# Fitting a helical minibinder to a bacterial glycosylase-like domain

Exposed protein backbone is an awkward thing to bind. Its polar groups give up water reluctantly, while the greasy side chains beside them favor a nonpolar cover. Our site, a patch of helices and loops on a bacterial uracil-DNA glycosylase-like domain-containing protein, poses both demands to an 86-residue minibinder.

Target sequence: MFVTHLFEPVFNHESRVLILGTMPSPKSRELGFYYGHPRNRFWPVMADIFKEPYPETTQEKIAFCHRNHVAVWDVLKSCEISGADDNSIKNPVPNDMNEILSQAPIQAVFATGTKASTLYQKYCYPLTGIPIIKLPSTSPANCGTSYEKLREAYLAILNYL

Starting binder: QSEELAELVEIFAALVENFFRVMAMLMAAMRRARSSGSSSDRARRRRRRRRRRRNERNLRFYGERLAHLARRLREIARELREAMQQ

Computed backbone of the complex, before any changes:
């Protein structure tokens, strides 16, 4: 199935950290925002490490990112994919990281999972020169990472703020 | 052949743009690192040391990006020369 990335990147001119997934899951696309699946642990973990209340609405999530100098996007602009299976990705077309990098002082780039890290290294890193730091996926499908291990890994974000 | 050349030209142009943008960021970081101030206040000295470490990290970050982009430019220039000789 061919999919196109329909979300605007979340950032402003003060963003210092960029967090990249591969492509929004079918559930995130249905619900209309990044990491939108109710069981996705991204927003709970982010709220936890920044010591803030869980952001409920899309507007609150955007404000949360802006206030904490976090940018959110994905590596791919388009691809062919079966469901939420990142291993089924074919014909990837990357986003142009300069849409964010030309407008924000990004100091670190993080991947939510292995596939985003691999695709960024292949398609984006040659042009950006910014190494990507891999974090565990927050997807409900990642059964192997406890919440506490997930939280501990995501603390690395604070080192670049 | 002309498609390959067009792709290499587009990559070269993107690298040039990125190189100069990172150069500007490096120069701004160098200006911030030159800021000075003396103070016997212990709290101000602690803040100054943290700012100095951040400035040094930024200088390394932008410097390493610039070196990477310079290497990539040399590689693409070589590929362009080779493509034009065919």

All structures and binding effects here come from computer modelling, not measurement.

In the starting model, the binder's first helix uses Leu15, Asn18 and Arg21 to meet the target's Asn98, Ser102 and Leu127. Its second helix lays Phe61, Tyr62, Arg65, His68 and Arg72 across the target's Ile106, Gln107 and the stretch from Tyr125 to Ile130.

Each round makes several swaps in the binder and is compared with the running best, initially the starting design. Swaps carry forward only when their variant takes that place.

## Round 1

Serine in place of Ile11, isoleucine in place of Leu15 and asparagine in place of Arg21 are predicted to destabilize the complex greatly. Ile15 still rests on the target's Leu127, but Ser11 loses a faint touch there. Arg21 hydrogen-bonded to the target's Asn98 and lay against Ser102, whereas the shorter Asn21 only grazes Asn98. Either loss could contribute.

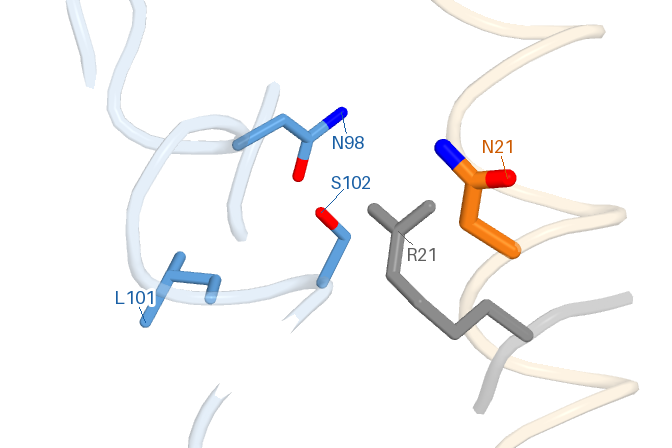
Asparagine in place of Arg21 near the target's Asn98, Leu101 and Ser102, with the old side chain gray, the new one orange and target residues blue. These views use one predicted model apiece and draw its polar contacts as dashes; some don't hold up in repeat predictions, and the text doesn't count them.

## Round 2

With glutamate in place of Arg57, valine in place of Arg65 and isoleucine in place of Arg72, the complex is predicted to be sharply destabilized. No reliable binding arrangement emerges. Arg65 had hydrogen-bonded to the backbone of the target's Thr128 while lying on Ile130, and valine has neither the reach nor a side-chain donor for that job. Arg72's contact with the target's Pro126 may also matter.

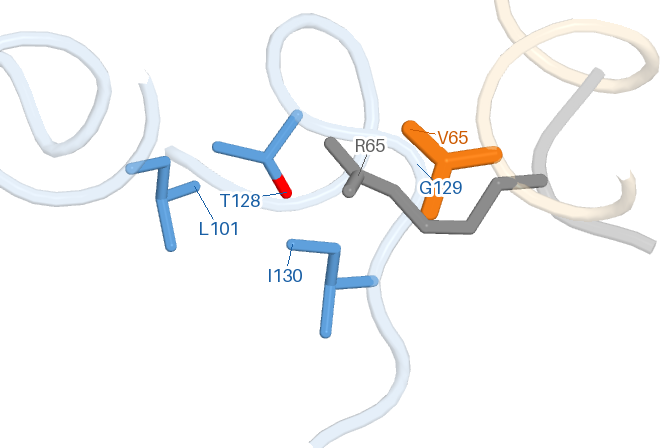
Valine in place of Arg65, by the target's Thr128, Gly129 and Ile130.

## Round 3

Asparagine in place of Arg21, histidine in place of Arg44 and phenylalanine in place of His68 are predicted to stabilize the complex. This variant becomes the running best.

His68 hydrogen-bonded to the backbone of the target's Tyr125 and Pro126. Phe68 gives that up and lies against both residues and Gly129, plausibly a good nonpolar shelf for a flat ring. Meanwhile, the binder's Arg72 gains a hydrogen bond to the target's Pro126 backbone, and its Arg54 and Asn58 settle against the target's Arg16 and Gln107, respectively.

Asn21 now keeps arginine's contacts with the target's Asn98 and Ser102, so its weak contact in round 1 seems to depend on context. Position 44 makes no lasting contact either way. No swap can take sole credit.

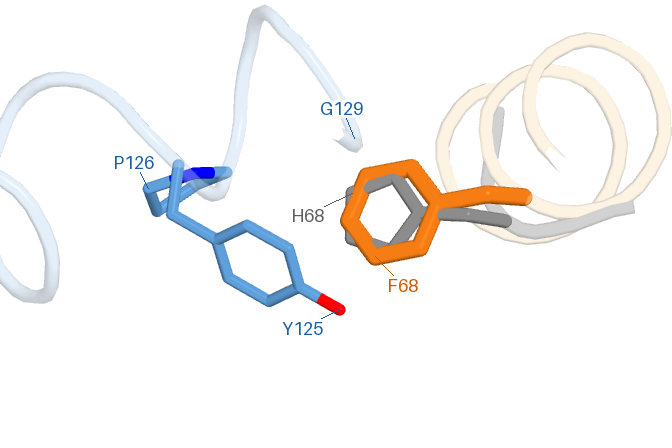
Phenylalanine in place of His68, by the target's Tyr125, Pro126 and Gly129.

## Round 4

Threonine in place of Met25, phenylalanine in place of Arg54 and methionine in place of Arg72 are predicted to destabilize the complex severely, leaving its geometry uncertain. Threonine may be too short to copy Met25's fit against the target's Ser102 and Ala104, and methionine cannot supply Arg72's backbone hydrogen bond. Removing Arg54's positive charge from beside the target's Arg16 does not rescue the combination.

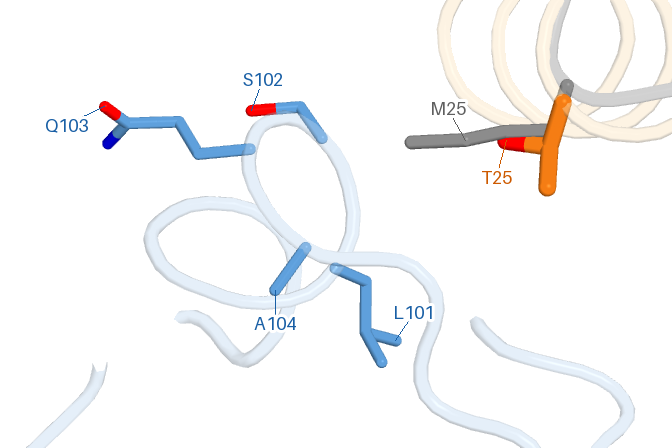
Threonine in place of Met25, overlaid on the earlier pose near the target's Ser102 and Ala104.

## Round 5

A large destabilization is predicted for tyrosine in place of Phe61, glutamine in place of Arg65 and tyrosine in place of Phe68. The model cannot place this binder with confidence. Phe61 had nestled against the target's Ile106, Gln107 and Ile130, where an added hydroxyl might be costly to bury. Glutamine may also fall short of the target's Thr128 backbone.

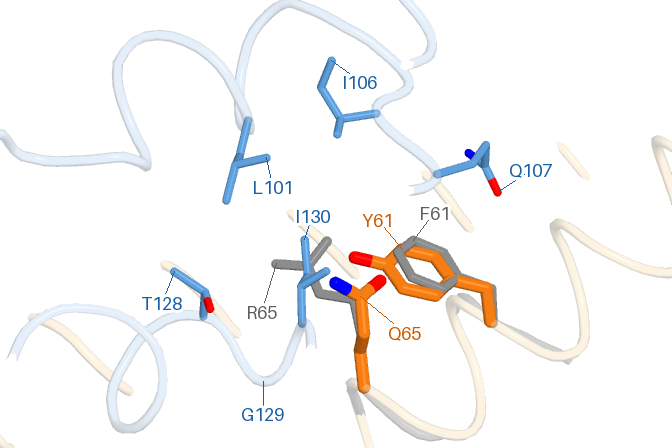
Tyrosine in place of Phe61 and glutamine in place of Arg65, overlaid on the earlier pose near the target's Ile106, Gln107, Thr128 and Ile130.

## Round 6

Isoleucine in place of Leu15, proline in place of Arg54 and methionine in place of Phe68 are expected to destabilize the complex heavily. No dependable pose remains. Proline could kink the second helix, while methionine offers the target's Tyr125 and Pro126 a flexible chain where a flat ring had been.

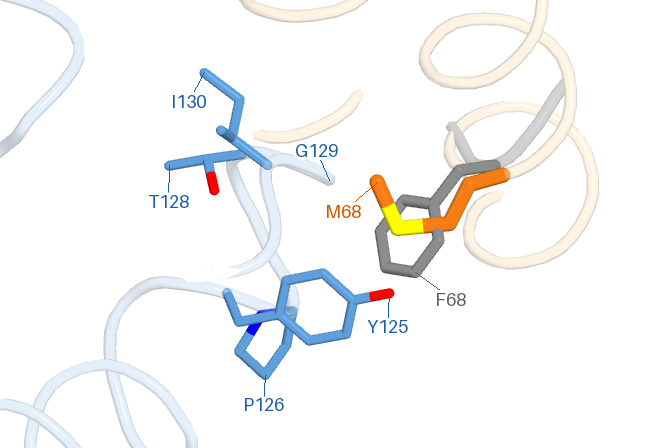
Methionine in place of Phe68, overlaid on the earlier pose near the target's Tyr125, Pro126 and Gly129.

## Round 7

With tryptophan in place of Leu15, glycine in place of Asn58 and phenylalanine in place of Arg72, the prediction is a greatly destabilized complex. Its arrangement is unresolved. Tryptophan may crowd the target's Leu127, glycine tends to loosen helices, and phenylalanine's ring cannot donate Arg72's hydrogen bond to the target's Pro126.

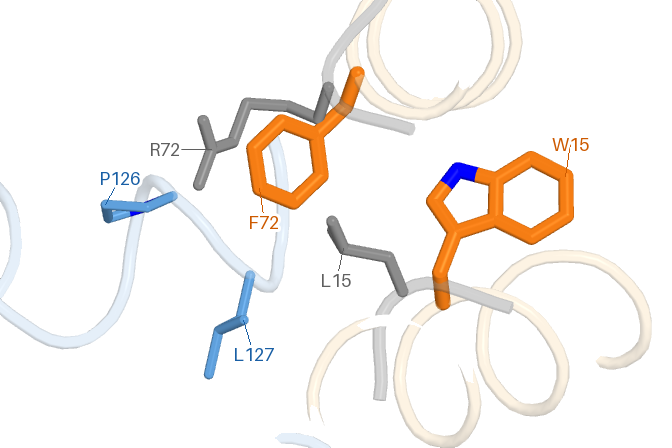
Phenylalanine in place of Arg72 and tryptophan in place of Leu15, by the target's Pro126 and Leu127.

## Round 8

Alanine in place of Arg54, valine in place of Asn58 and glutamate in place of Arg72 are predicted to destabilize the complex strongly. The binder finds no convincing position. Glutamate is a poor partner for a backbone carbonyl like that of the target's Pro126, since both accept hydrogen bonds. Alanine removes a like-charge pairing with the target's Arg16, but also the long chain that leaned on it.

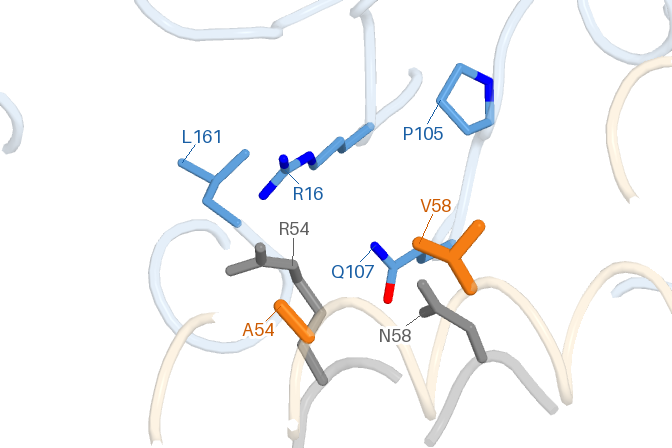
Valine in place of Asn58 and alanine in place of Arg54, near the target's Arg16, Pro105 and Gln107.

## Round 9

Tryptophan in place of Leu15, histidine in place of Asn21 and leucine in place of Arg57 bring a steep predicted destabilization. The pose is again uncertain. Arg57 only skimmed the end of the target chain, so suspicion falls more on the first helix, where larger rings must fit beside the target's Leu127 and Asn98.

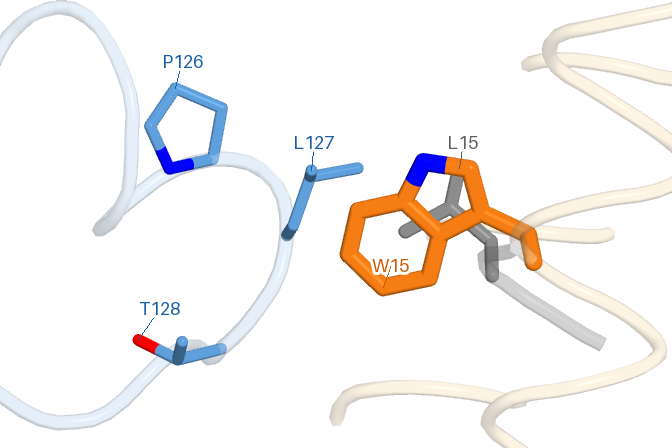
Tryptophan in place of Leu15, by the target's Pro126, Leu127 and Thr128.

## Round 10

Arginine in place of Leu15, leucine in place of Met25 and tyrosine in place of Phe68 are predicted to destabilize the complex badly, with no trustworthy geometry. Arginine brings charge to a greasy contact with the target's Leu127. Branched leucine may also fit the target's Ser102 and Ala104 less well than pliable methionine.

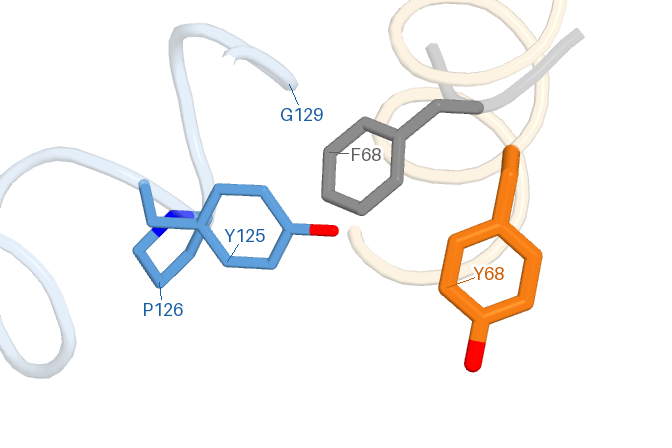
Tyrosine in place of Phe68, overlaid on the earlier pose near the target's Tyr125, Pro126 and Gly129.

## Round 11

For valine in place of Arg54, tyrosine in place of Phe68 and glutamine in place of Arg72, the model predicts major destabilization. This time the contacts can be read. Tyr68 covers the same target residues as phenylalanine, but Val54 loses touch with the target's Arg16, and Gln72 merely brushes the target's Pro126 without hydrogen bonding. That points toward the lost arginines, though it does not clear tyrosine.

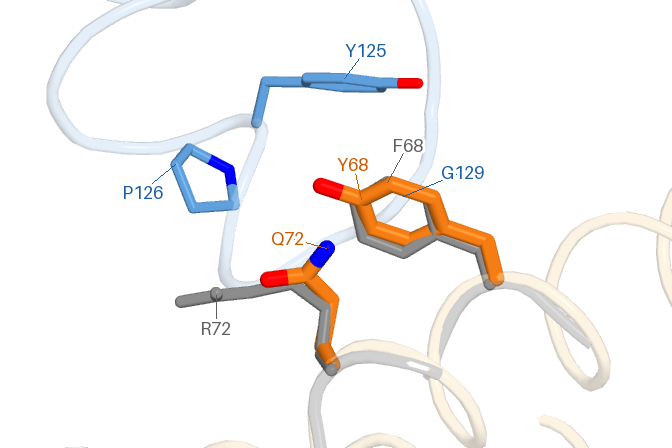
Tyrosine in place of Phe68 and glutamine in place of Arg72, by the target's Tyr125, Pro126 and Gly129.

## Round 12

Tyrosine in place of Leu15, valine in place of Phe61 and methionine in place of Arg72 are predicted to destabilize the complex greatly. The binder shifts. Tyr15 hydrogen-bonds to the target's Leu127 backbone, but Val61 and Met72 make only glancing contacts.

The binder's Asn18 loses its own bond to that backbone, and its Tyr62 lets go of the target's Gln107. Fresh contacts along the target's Ser102, Gln103 and Pro105 apparently cannot compensate.

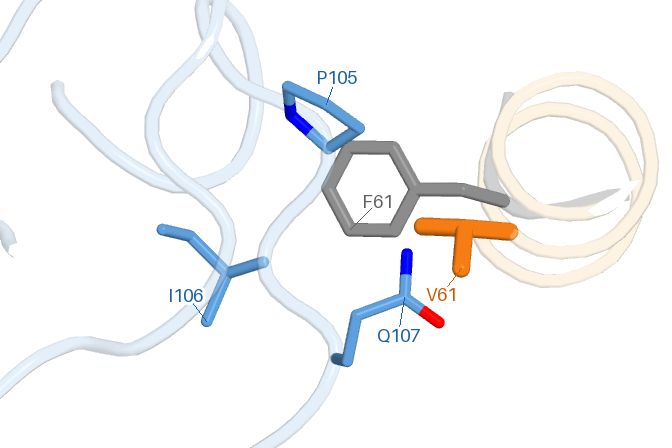
Valine in place of Phe61, with the old binder overlaid on the new pose near the target's Pro105, Ile106 and Gln107.

## Round 13

With arginine in place of Ala24, alanine in place of Asn58 and arginine in place of Phe61, the complex is predicted to be stabilized. These swaps join those of round 3 in the running best.

Arg61 gives up phenylalanine's contacts with the target's Ile106 and Ile130, but hydrogen-bonds to Gln107 and lies against it and Tyr160. A long chain with a polar tip plausibly suits this mixed surface. Ala58 eases away from the target's Gln107, perhaps making room, and alanine favors helices. Arg24 only grazes the target's Ser102. Arg61 is the most visible change, but its effect is not isolated.

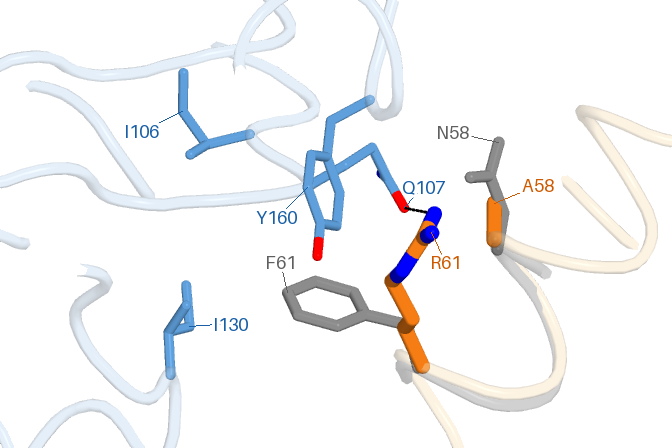
Arginine in place of Phe61 and alanine in place of Asn58, near the target's Ile106, Gln107, Ile130 and Tyr160.

## Round 14

Isoleucine in place of Ala58, asparagine in place of Arg61 and phenylalanine in place of Arg65 are predicted to destabilize the complex sharply. No clear pose survives. Asparagine probably cannot span the target's Gln107 and Tyr160, and phenylalanine, though it might cover the target's Ile130, cannot hydrogen-bond to the Thr128 backbone.

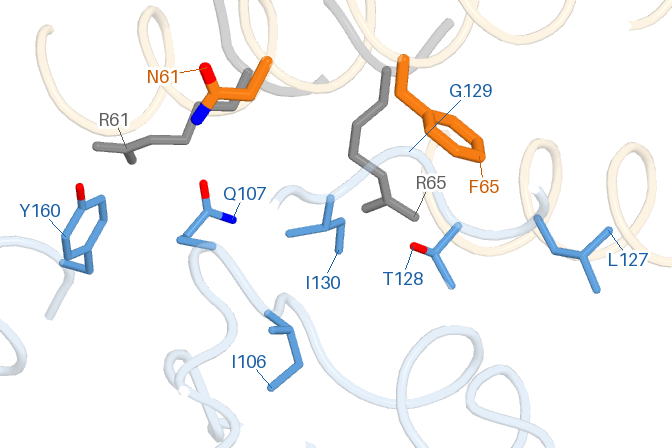
Asparagine in place of Arg61 and phenylalanine in place of Arg65, overlaid on the earlier pose near the target's Gln107, Thr128, Ile130 and Tyr160.

## Round 15

Severe destabilization is predicted with leucine in place of Asn18, serine in place of Arg61 and leucine in place of Arg72. The binder's placement is unreliable. Asn18 had bridged the target's Asn98 and the Leu127 backbone, which leucine, similar in size but nonpolar, cannot do. The other swaps remove long hydrogen-bond donors, so both helices probably suffer.

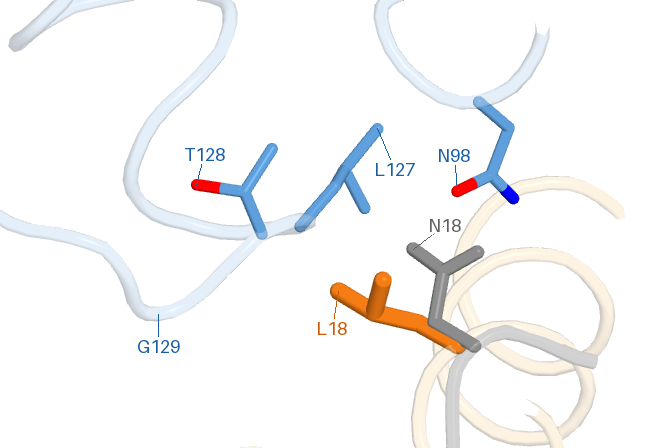
Leucine in place of Asn18, overlaid on the earlier pose near the target's Asn98 and Leu127.

## Round 16

Phenylalanine in place of Met25, tyrosine in place of Arg54 and asparagine in place of Tyr62 are expected to destabilize the complex greatly, and the pose becomes doubtful. A rigid ring may not fit where methionine met the target's Ser102. Asparagine may be too short to inherit Tyr62's hydrogen bond to the target's Gln107.

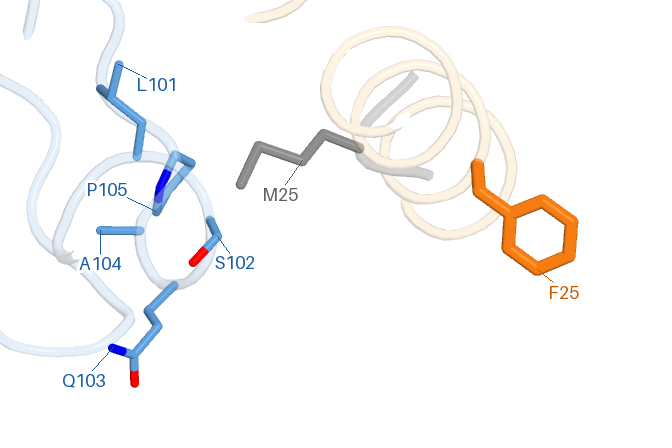
Phenylalanine in place of Met25, overlaid on the earlier pose near the target's Ser102, Gln103 and Ala104.

## Round 17

With phenylalanine in place of Met25, proline in place of Arg46 and glutamine in place of Arg78, the complex is predicted to be heavily destabilized. The model settles on no firm arrangement. Only Met25 had a steady target contact, at Ser102, but proline could disrupt the second helix from afar, so the ring need not be responsible.

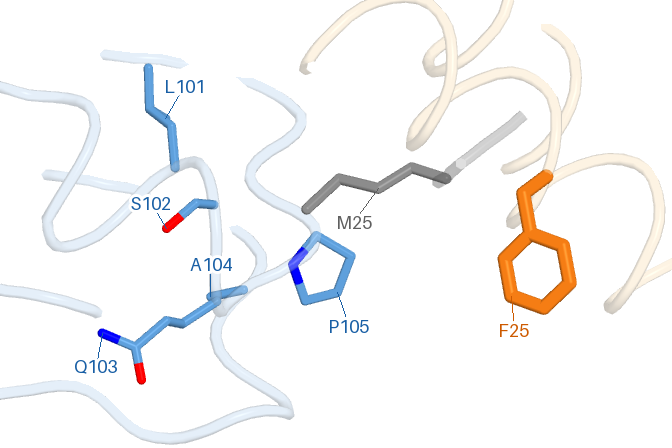
Phenylalanine in place of Met25, overlaid on the earlier pose beside the target's Leu101 through Pro105.

## Round 18

Asparagine in place of Ala58, valine in place of Tyr62 and tryptophan in place of Arg72 are predicted to destabilize the complex strongly, leaving no credible pose. Valine cannot hydrogen-bond to the target's Gln107, and tryptophan's rigidly held donor may miss the target's Pro126 backbone. Asn58 was tolerated earlier, though with Phe61 as its neighbor.

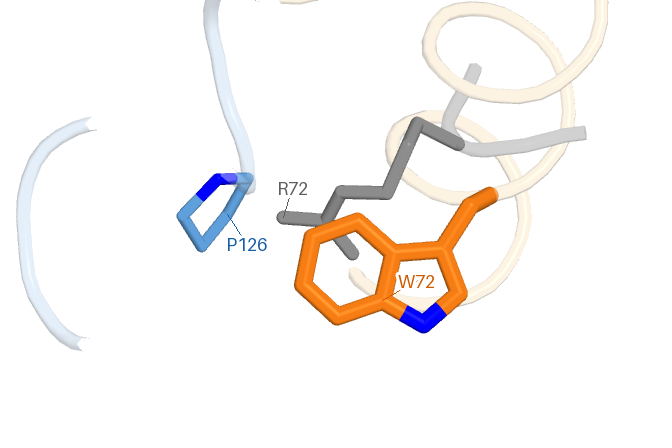
Tryptophan in place of Arg72, overlaid on the earlier pose by the target's Pro126.

## The overall best design

The round 13 design is best overall, with a confidently modelled interface and a complex predicted to be far more stable than the starting one. It carries Asn21, Arg24, His44, Ala58, Arg61 and Phe68.

Final binder: QSEELAELVEIFAALVENFFNVMRMLMAAMRRARSSGSSSDRAHRRRRRRRRRRNERALRRYGERLAFLARRLREIARELREAMQQ

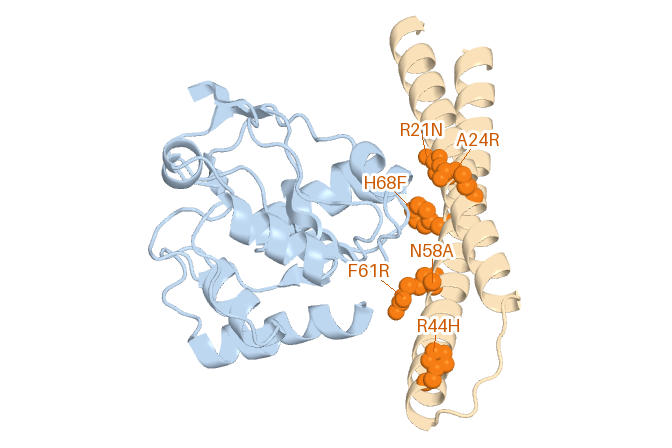
The whole final complex, with the target pale blue, the binder pale orange and side chains that differ from the start as orange spheres.

## What this target wants

The predictions favor well-placed hydrogen bonds interleaved with nonpolar contacts. On the binder's first helix, that means compact, greasy Leu15 against the target's Leu127, and Asn18's amide linking the target's Asn98 to the Leu127 backbone. Small, polar Asn21 and flexible Met25 rest on the target's Ser102.

On the second helix, they favor a nonpolar ring at 68 over the target's Tyr125, Pro126 and Gly129, surrounded by long hydrogen-bond donors. The binder's Arg61 and Tyr62 engage the target's Gln107, while its Arg65 and Arg72 reach the backbone of the target's Thr128 and Pro126, respectively. Small alanine suits position 58 alongside Arg61.

The predictions argue against shortening those donors or making them nonpolar, putting bulk or charge at 15, and introducing proline or glycine into the second helix. Even Arg54, despite its like-charged neighbor on the target, is never replaced with a gain. Because every swap has companions, these preferences are inferred from combinations and remain untested one residue at a time.